# Side-chain changes in a minibinder for archaeal RelE

The starting design is an 81-residue minibinder that rests helices 1 and 3 and its C-terminal tail against archaeal RelE, the mRNA-degrading toxin of the RelBE toxin-antitoxin system.

Starting design: NLKKEKRKFRKFYKKLKKISIKEYKKGEPDFDFLEELHNILKKDQIKVKKVIEESGHPKKDLYLWMVKKMVANVKVPKYKV

Target: MSYNVLLAEDAREYVSALDEKSTRIIKENLRKLAEEPYPRPGAGSGDREKLTVDGEEIYRLHIGRTHTAFYDVLEELEEVRVVEIVDIDEAHKRYG

Structure prediction before any mutation:
Amino acid sequence: MSYNVLLAEDAREYVSALDEKSTRIIKENLRKLAEEPYPRPGAGSGDREKLTVDGEEIYRLHIGRTHTAFYDVLEELEEVRVVEIVDIDEAHKRYG
Amino acid sequence: NLKKEKRKFRKFYKKLKKISIKEYKKGEPDFDFLEELHNILKKDQIKVKKVIEESGHPKKDLYLWMVKKMVANVKVPKYKV
């Protein structure tokens, strides 16, 4: 099954502010979500995590040591919507 | 109160999300209508965001992110990776 991976405005803006190398790295990692957006048991899925906050599901993808992408999976549309990408300092503040 | 306002917003979001998904599945979706749904929710979020911010809740940043996620999910983003 293949998902269409899309960037919301905030995620697009984050990527647009990066240099070419960082943009390439982020896009390569985000394309992995097209094949498998869900965390899987095992060594190959350690970069993805499902969280539940206030009755809502959140997914996150760790991209190297620098970026975290937060995304939702809309199965009805076969889409992965990347809602936001933040640097590690912002991700740490959000979770503690 | 914070709990009541969050519940009101989530209920409204779920209603608009269903309408949005149904429209996106049409052979020729009305994108102006979809943009209007998004703008309605975007405007409606202002009250709940204010209540969250004023609450001083330890998890306020997570709650604000959830509101942002809900608003973003009513409209298909146009930027493909």
């Amino acid at each position: 099954m293949s998902y269409n991976v899309l960037l919301a405005e905030d995620a697009r803006e984050y990527v647009s502010a990066l240099d070419e190398k960082s943009t390439r790295i982020i896009k390569e990692n985000l394309r992995k979500l097209a094949e498998e957006p869900y965390p899987r048991p095992g060594a190959g899925s350690g970069d993805r995590e499902k969280l539940t906050v206030d009755g809502e599901e959140i997914y996150r993808l760790h991209i190297g040591r620098t970026h975290t992408a937060f995304y939702d999976v809309l199965e009805e549309l076969e889409e992965v919507r990347v809602v936001e990408i933040v640097d590690i300092d912002e991700a740490h503040k959000r979770y503690g | 109160n914070l709990k009541k306002e969050k519940r009101k917003f989530r209920k409204f979001y779920k209603k608009l999300k269903k309408i949005s998904i149904k429209e996106y599945k049409k052979g020729e979706p009305d994108f102006d209508f979809l943009e209007e749904l998004h703008n309605i929710l975007k405007k409606d979020q202002i009250k709940v965001k204010k209540v969250i911010e004023e609450s001083g809740h330890p998890k306020k940043d997570l709650y604000l992110w959830m509101v942002k996620k809900m608003v973003a999910n009513v409209k298909v983003p146009k930027y493909k990776v």

Binder helix 1 reaches target D54, E56, E76 and L77. Helix 3 covers a hydrophobic patch around target V53, I58, F70 and V83 and forms salt bridges with nearby acidic residues. The tail pairs its backbone with target V5 and L7.

All structures and binding outcomes here come from computation, not experiment. Each variant is made from and compared with the reference, the best design so far.

## 1. Position 6, histidine

What follows from changing K to H at position 6? Computed binding stays about level, and the start remains the reference. On helix 1, binder K6 forms a salt bridge with target D54, whereas histidine finds no lasting partner. That bridge appears dispensable.

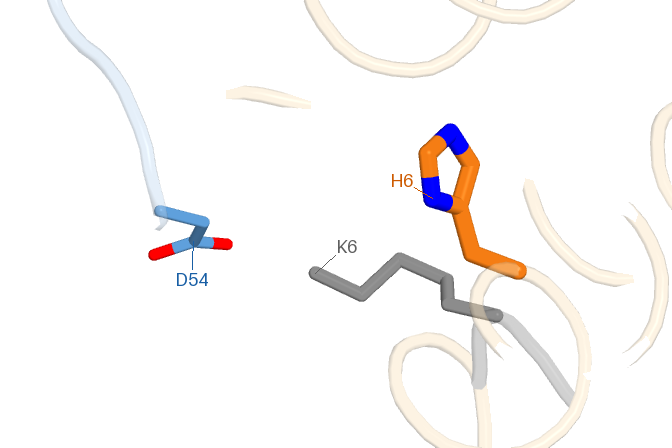
K to H at position 6, with the old side chain in gray, the new one in orange and target D54 in blue. Each close-up shows one of several predicted models, with close polar atoms joined by dashes; the text counts only contacts that most of the models share.

## 2. Position 79, asparagine

How does the design respond to Y to N at position 79? Predicted binding is far weaker, so the change is dropped. In the binder's tail, Y79 pairs its backbone with target L7 and both touches and hydrogen-bonds to target R12. The variant cannot be placed reliably on the target, so its contacts offer no explanation.

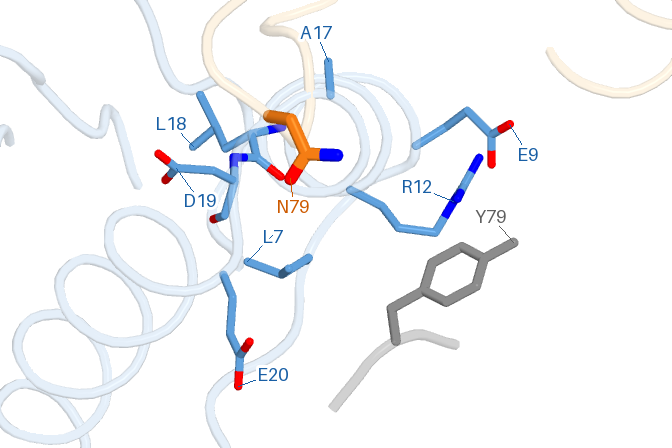
Y to N at position 79, overlaid on the reference pose near target L7, E9 and R12.

## 3. Position 75, glutamate

What does a charge reversal, K to E at position 75, do? Computed binding goes up, and this variant becomes the reference. This tail position keeps its backbone hydrogen bond to target R81, while glutamate adds packing on target A8 and a hydrogen bond to the backbone of target E9. The gain could reflect these contacts or the removal of a positive charge near R81.

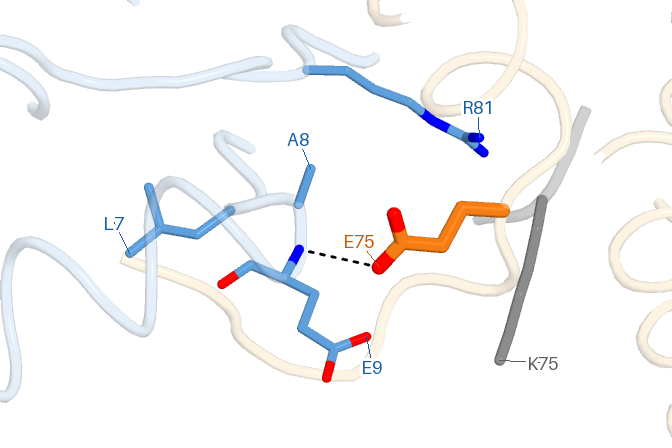
K to E at position 75, beside target L7, A8, E9 and R81.

## 4. Position 6, phenylalanine

What is the effect of K to F at position 6? The change is predicted to stabilize the complex greatly and is carried forward. The salt bridge to target D54 gives way to a ring lying against target D54 and E56, and binder R7 now pairs with D54. Since histidine neither settled here nor helped, the benefit probably comes from this packing and rearrangement more than from losing lysine.

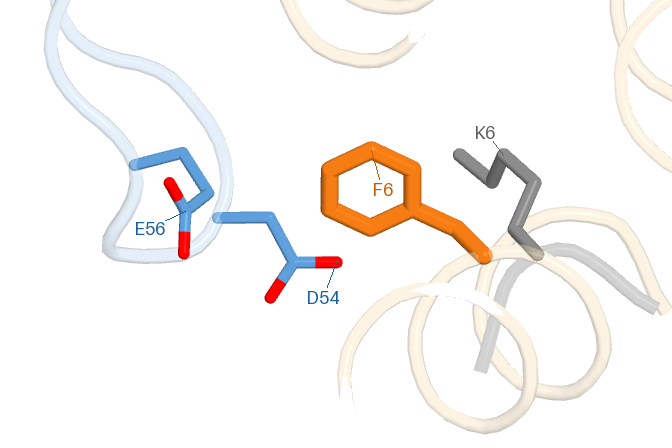
K to F at position 6, with target D54 and E56.

## 5. Position 14, leucine

Does K to L at position 14 matter? Predicted binding is about the same, and the reference stands. Binder K14, on helix 1, only grazes target E56, and leucine makes no persistent contact, suggesting a position on the fringe of the interface.

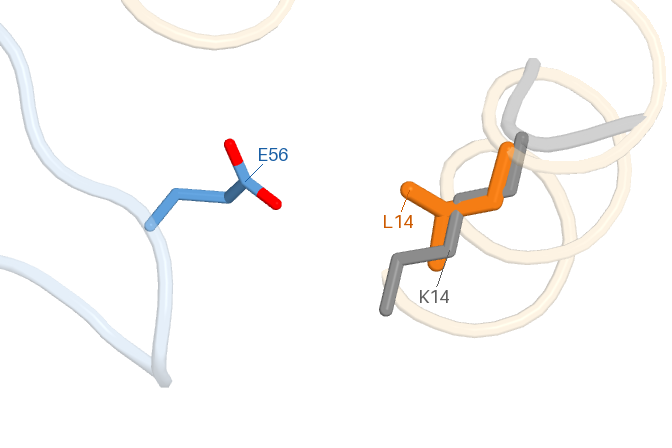
K to L at position 14, near target E56.

## 6. Position 75, lysine

With binder F6 in place, what does E to K at position 75 do? Computed binding goes down sharply, so glutamate stays. Lysine retains the backbone hydrogen bond to target R81 but loses the contacts with target A8 and E9, and binder A72 lets go of target R81 and V83. Glutamate thus outranks lysine in both backgrounds, despite lying near the like charge of E9.

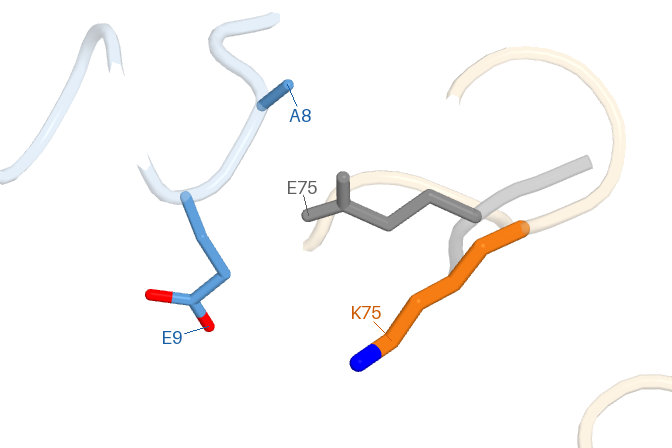
E to K at position 75, with target A8 and E9.

## 7. Position 73, glutamine

How does N to Q at position 73 fare? It is predicted to destabilize the complex and is set aside. On helix 3, both residues hydrogen-bond to target D72 and, through the backbone, to target R81. Glutamine, longer by a methylene group, leans on D72 instead of target L74, while binder I21 and K25 lose contacts with target L77 and E76. The extra length may disturb the local fit.

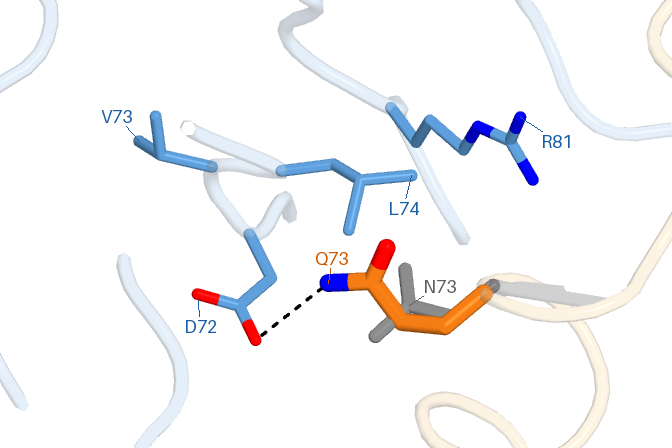
N to Q at position 73, among target D72, L74 and R81.

## 8. Position 80, serine

What comes of K to S at position 80? Computed binding hardly moves, and lysine is kept. Serine preserves this tail position's hydrogen bond to target N4 but gives up the packing on target L6, which seems to contribute little.

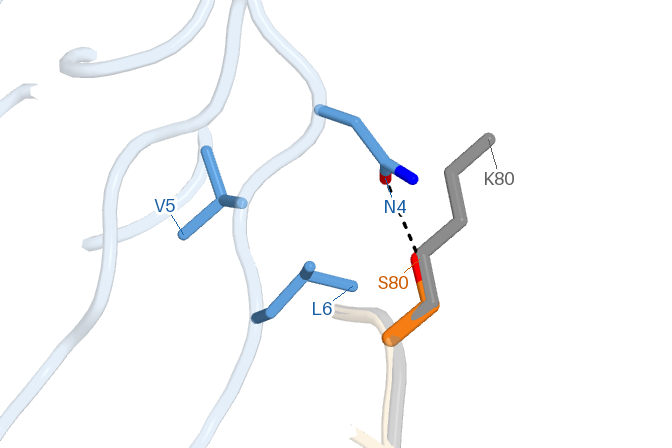
K to S at position 80, alongside target N4, V5 and L6.

## 9. Position 12, lysine

What happens with F to K at position 12? Predicted binding is essentially unchanged, as is the reference. Neither residue at this helix 1 position holds a contact with the target, which likely explains why such different chemistry is tolerated.

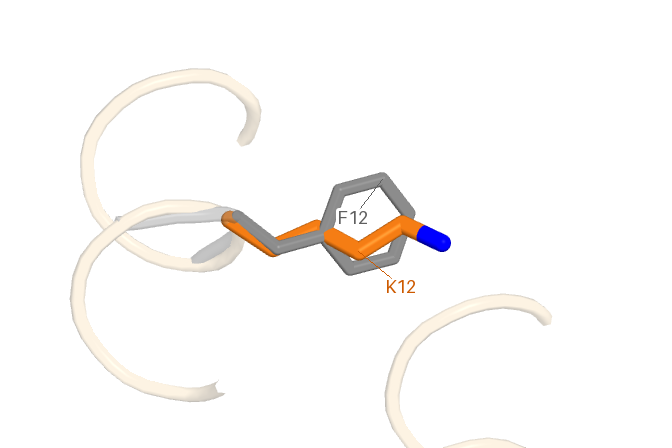
F to K at position 12, with no target residue close enough to draw.

## 10. Position 79, asparagine in another background

Now that the binder carries F6 and E75, what does Y to N at position 79 do? Computed binding holds about steady, and the reference keeps tyrosine. Asparagine maintains the backbone pairing with target L7, loses the ring's contacts with target L7 and K27, and hydrogen-bonds to target R12. Binder E75 also gains a salt bridge to R12. The contrast with variant 2 suggests that the intervening changes make the tyrosine less necessary, though neither can be credited alone.

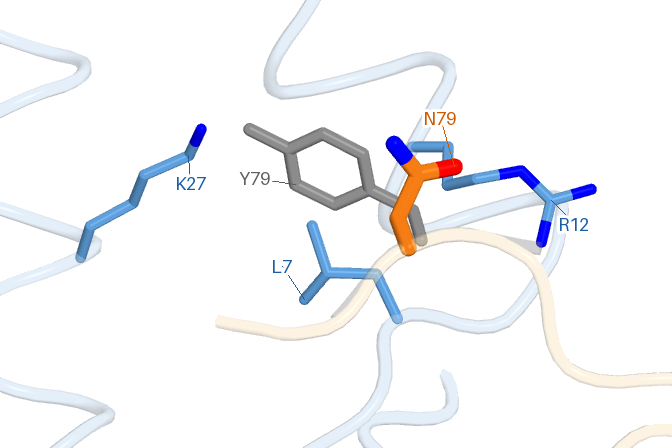
Y to N at position 79, with target L7, R12 and K27.

## 11. Position 75, histidine

How does E to H at position 75 compare? Predicted binding is similar, and glutamate remains. Histidine merely brushes target R81 and lacks glutamate's contacts with target A8 and E9, although binder V76 now touches A8 and R81. Read with variants 3 and 6, this suggests that avoiding lysine, perhaps for its positive charge, matters more than glutamate's particular contacts.

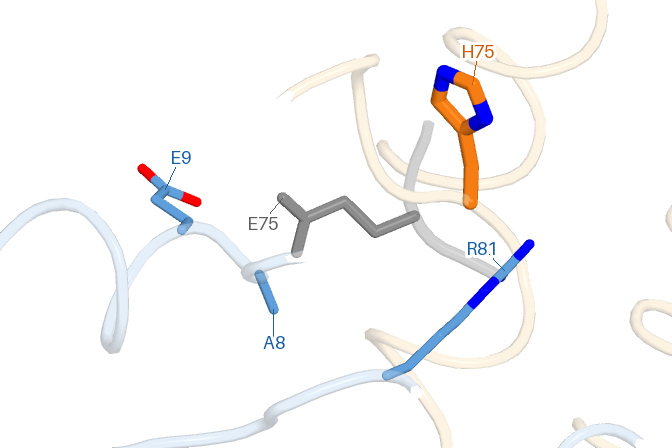
E to H at position 75, near target A8, E9 and R81.

## 12. Position 65, leucine

What results from W to L at position 65? Predicted binding is stronger, making this variant the reference. From helix 3, tryptophan lies against target F70, E84, V86, R94 and Y95. Leucine keeps F70, E84 and Y95, gives up V86 and R94, and reaches target I58. The smaller, branched side chain plausibly sits more comfortably in this largely hydrophobic patch.

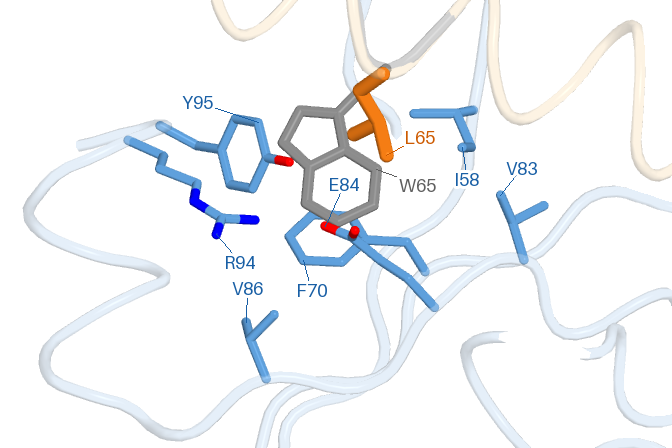
W to L at position 65, among target I58, F70, E84, V86, R94 and Y95.

## 13. Position 7, leucine

Does R to L at position 7 make a difference? Computed binding stays roughly where it was, and arginine is retained. Leucine removes this helix 1 position's salt bridge to target D54 and forms no steady contact of its own. That bridge is therefore unlikely to be the main source of the gain in variant 4.

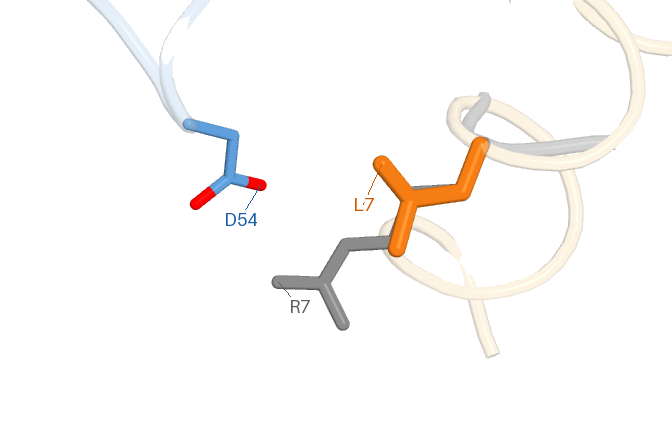
R to L at position 7, beside target D54.

## 14. Position 10, phenylalanine

What does R to F at position 10 bring? The complex is predicted to be about as stable, so the reference stands. Binder R10, on helix 1, hydrogen-bonds to the backbone of target D54 and forms a salt bridge with target E56. Phenylalanine rests on E56 instead, and that packing may offset the lost polar contacts.

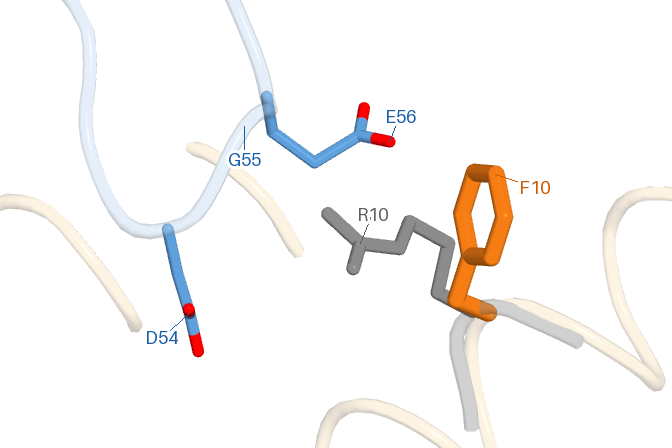
R to F at position 10, with target D54, G55 and E56.

## 15. Position 73, isoleucine

How does N to I at position 73 turn out? Predicted binding is comparable, and asparagine stays. Isoleucine cannot hydrogen-bond to target D72 through its side chain, but it keeps the packing on target L74 and the backbone bond to target R81. Glutamine kept the D72 bond, lost L74 and fared worse, so fit against L74 appears to matter more.

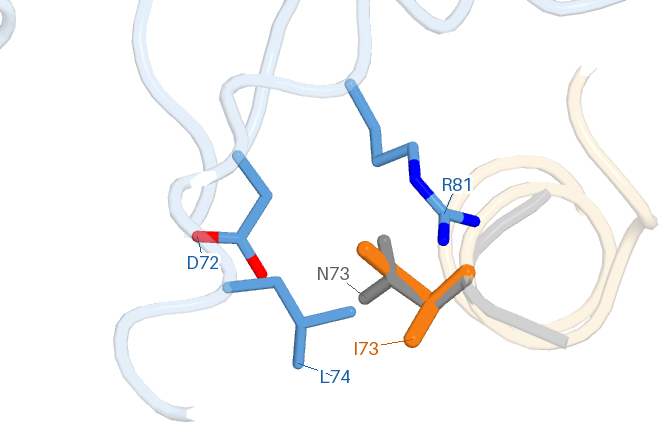
N to I at position 73, next to target D72, L74 and R81.

## 16. Position 79, phenylalanine

What does removing a hydroxyl, Y to F at position 79, do? Computed binding is little changed, and tyrosine is kept. Phenylalanine loses the hydrogen bond to target R12 but lies against target L7, R12 and K27. Backbone pairing with L7 persists, as in variant 10, and may be this position's main contribution.

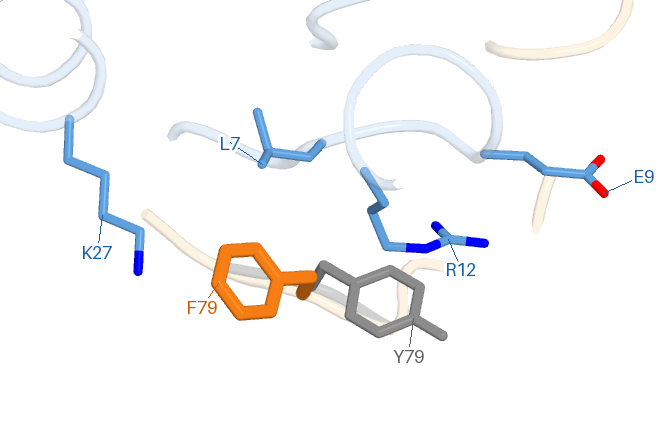
Y to F at position 79, among target L7, E9, R12 and K27.

## 17. Position 25, histidine

What is the outcome of K to H at position 25? Predicted binding is much the same, and the change is not adopted. On helix 1, lysine's packing against target E76 is exchanged for a hydrogen bond to that residue's backbone, apparently an even trade.

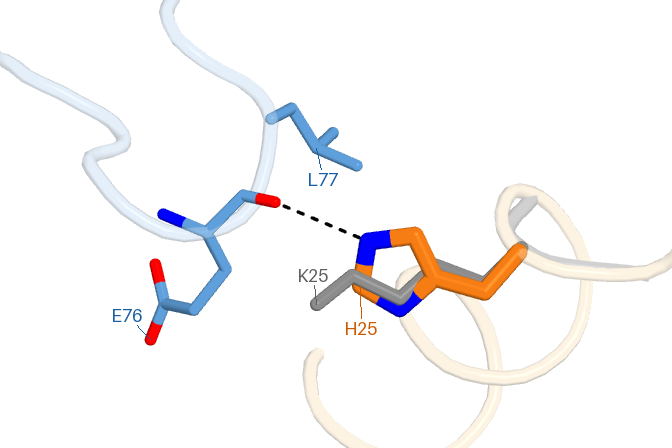
K to H at position 25, by target E76 and L77.

## The best design and what RelE wants

Variant 12 ranks best overall, with far stronger predicted binding than the start. It combines K to F at position 6, W to L at position 65 and K to E at position 75.

Final design: NLKKEFRKFRKFYKKLKKISIKEYKKGEPDFDFLEELHNILKKDQIKVKKVIEESGHPKKDLYLLMVKKMVANVEVPKYKV

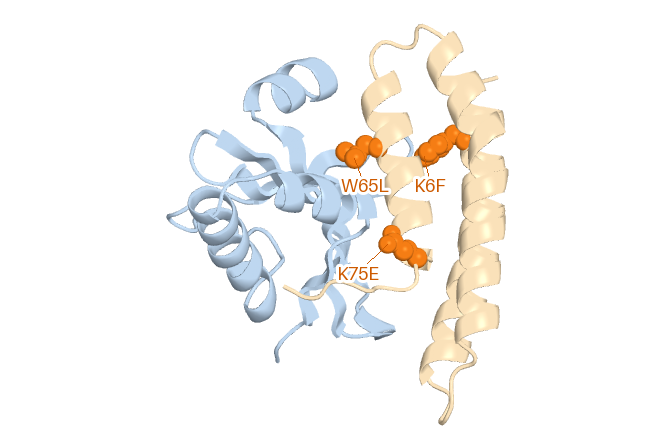
The whole final complex, with the target in pale blue, the binder in pale orange and side chains that differ from the start as orange spheres.

The predictions favor phenylalanine at binder position 6, against target D54 and E56, and compact leucine over tryptophan at position 65, against target I58, F70 and Y95. At position 75 they favor glutamate, with histidine about equal. Position 73 suits asparagine or isoleucine, both of which touch target L74.

The modelled interface also rests on binder L62, Y63 and M66 around target V53, on binder K68 and K69 pairing with target D10, E84, E56 and D72, and on the backbones of binder Y79 and V81 pairing with target L7 and V5. Of these binder positions only 79 is varied, so the needs of the others are inferred from contacts alone. Binder positions 7, 10, 12, 14, 25 and 80 each tolerate the change tried.

The predictions argue against lysine at position 75 and glutamine at position 73, and they give little weight to any single salt bridge from helix 1. An aromatic residue is the safer choice at position 79, where asparagine is tolerated in one background but sharply lowers computed binding in another.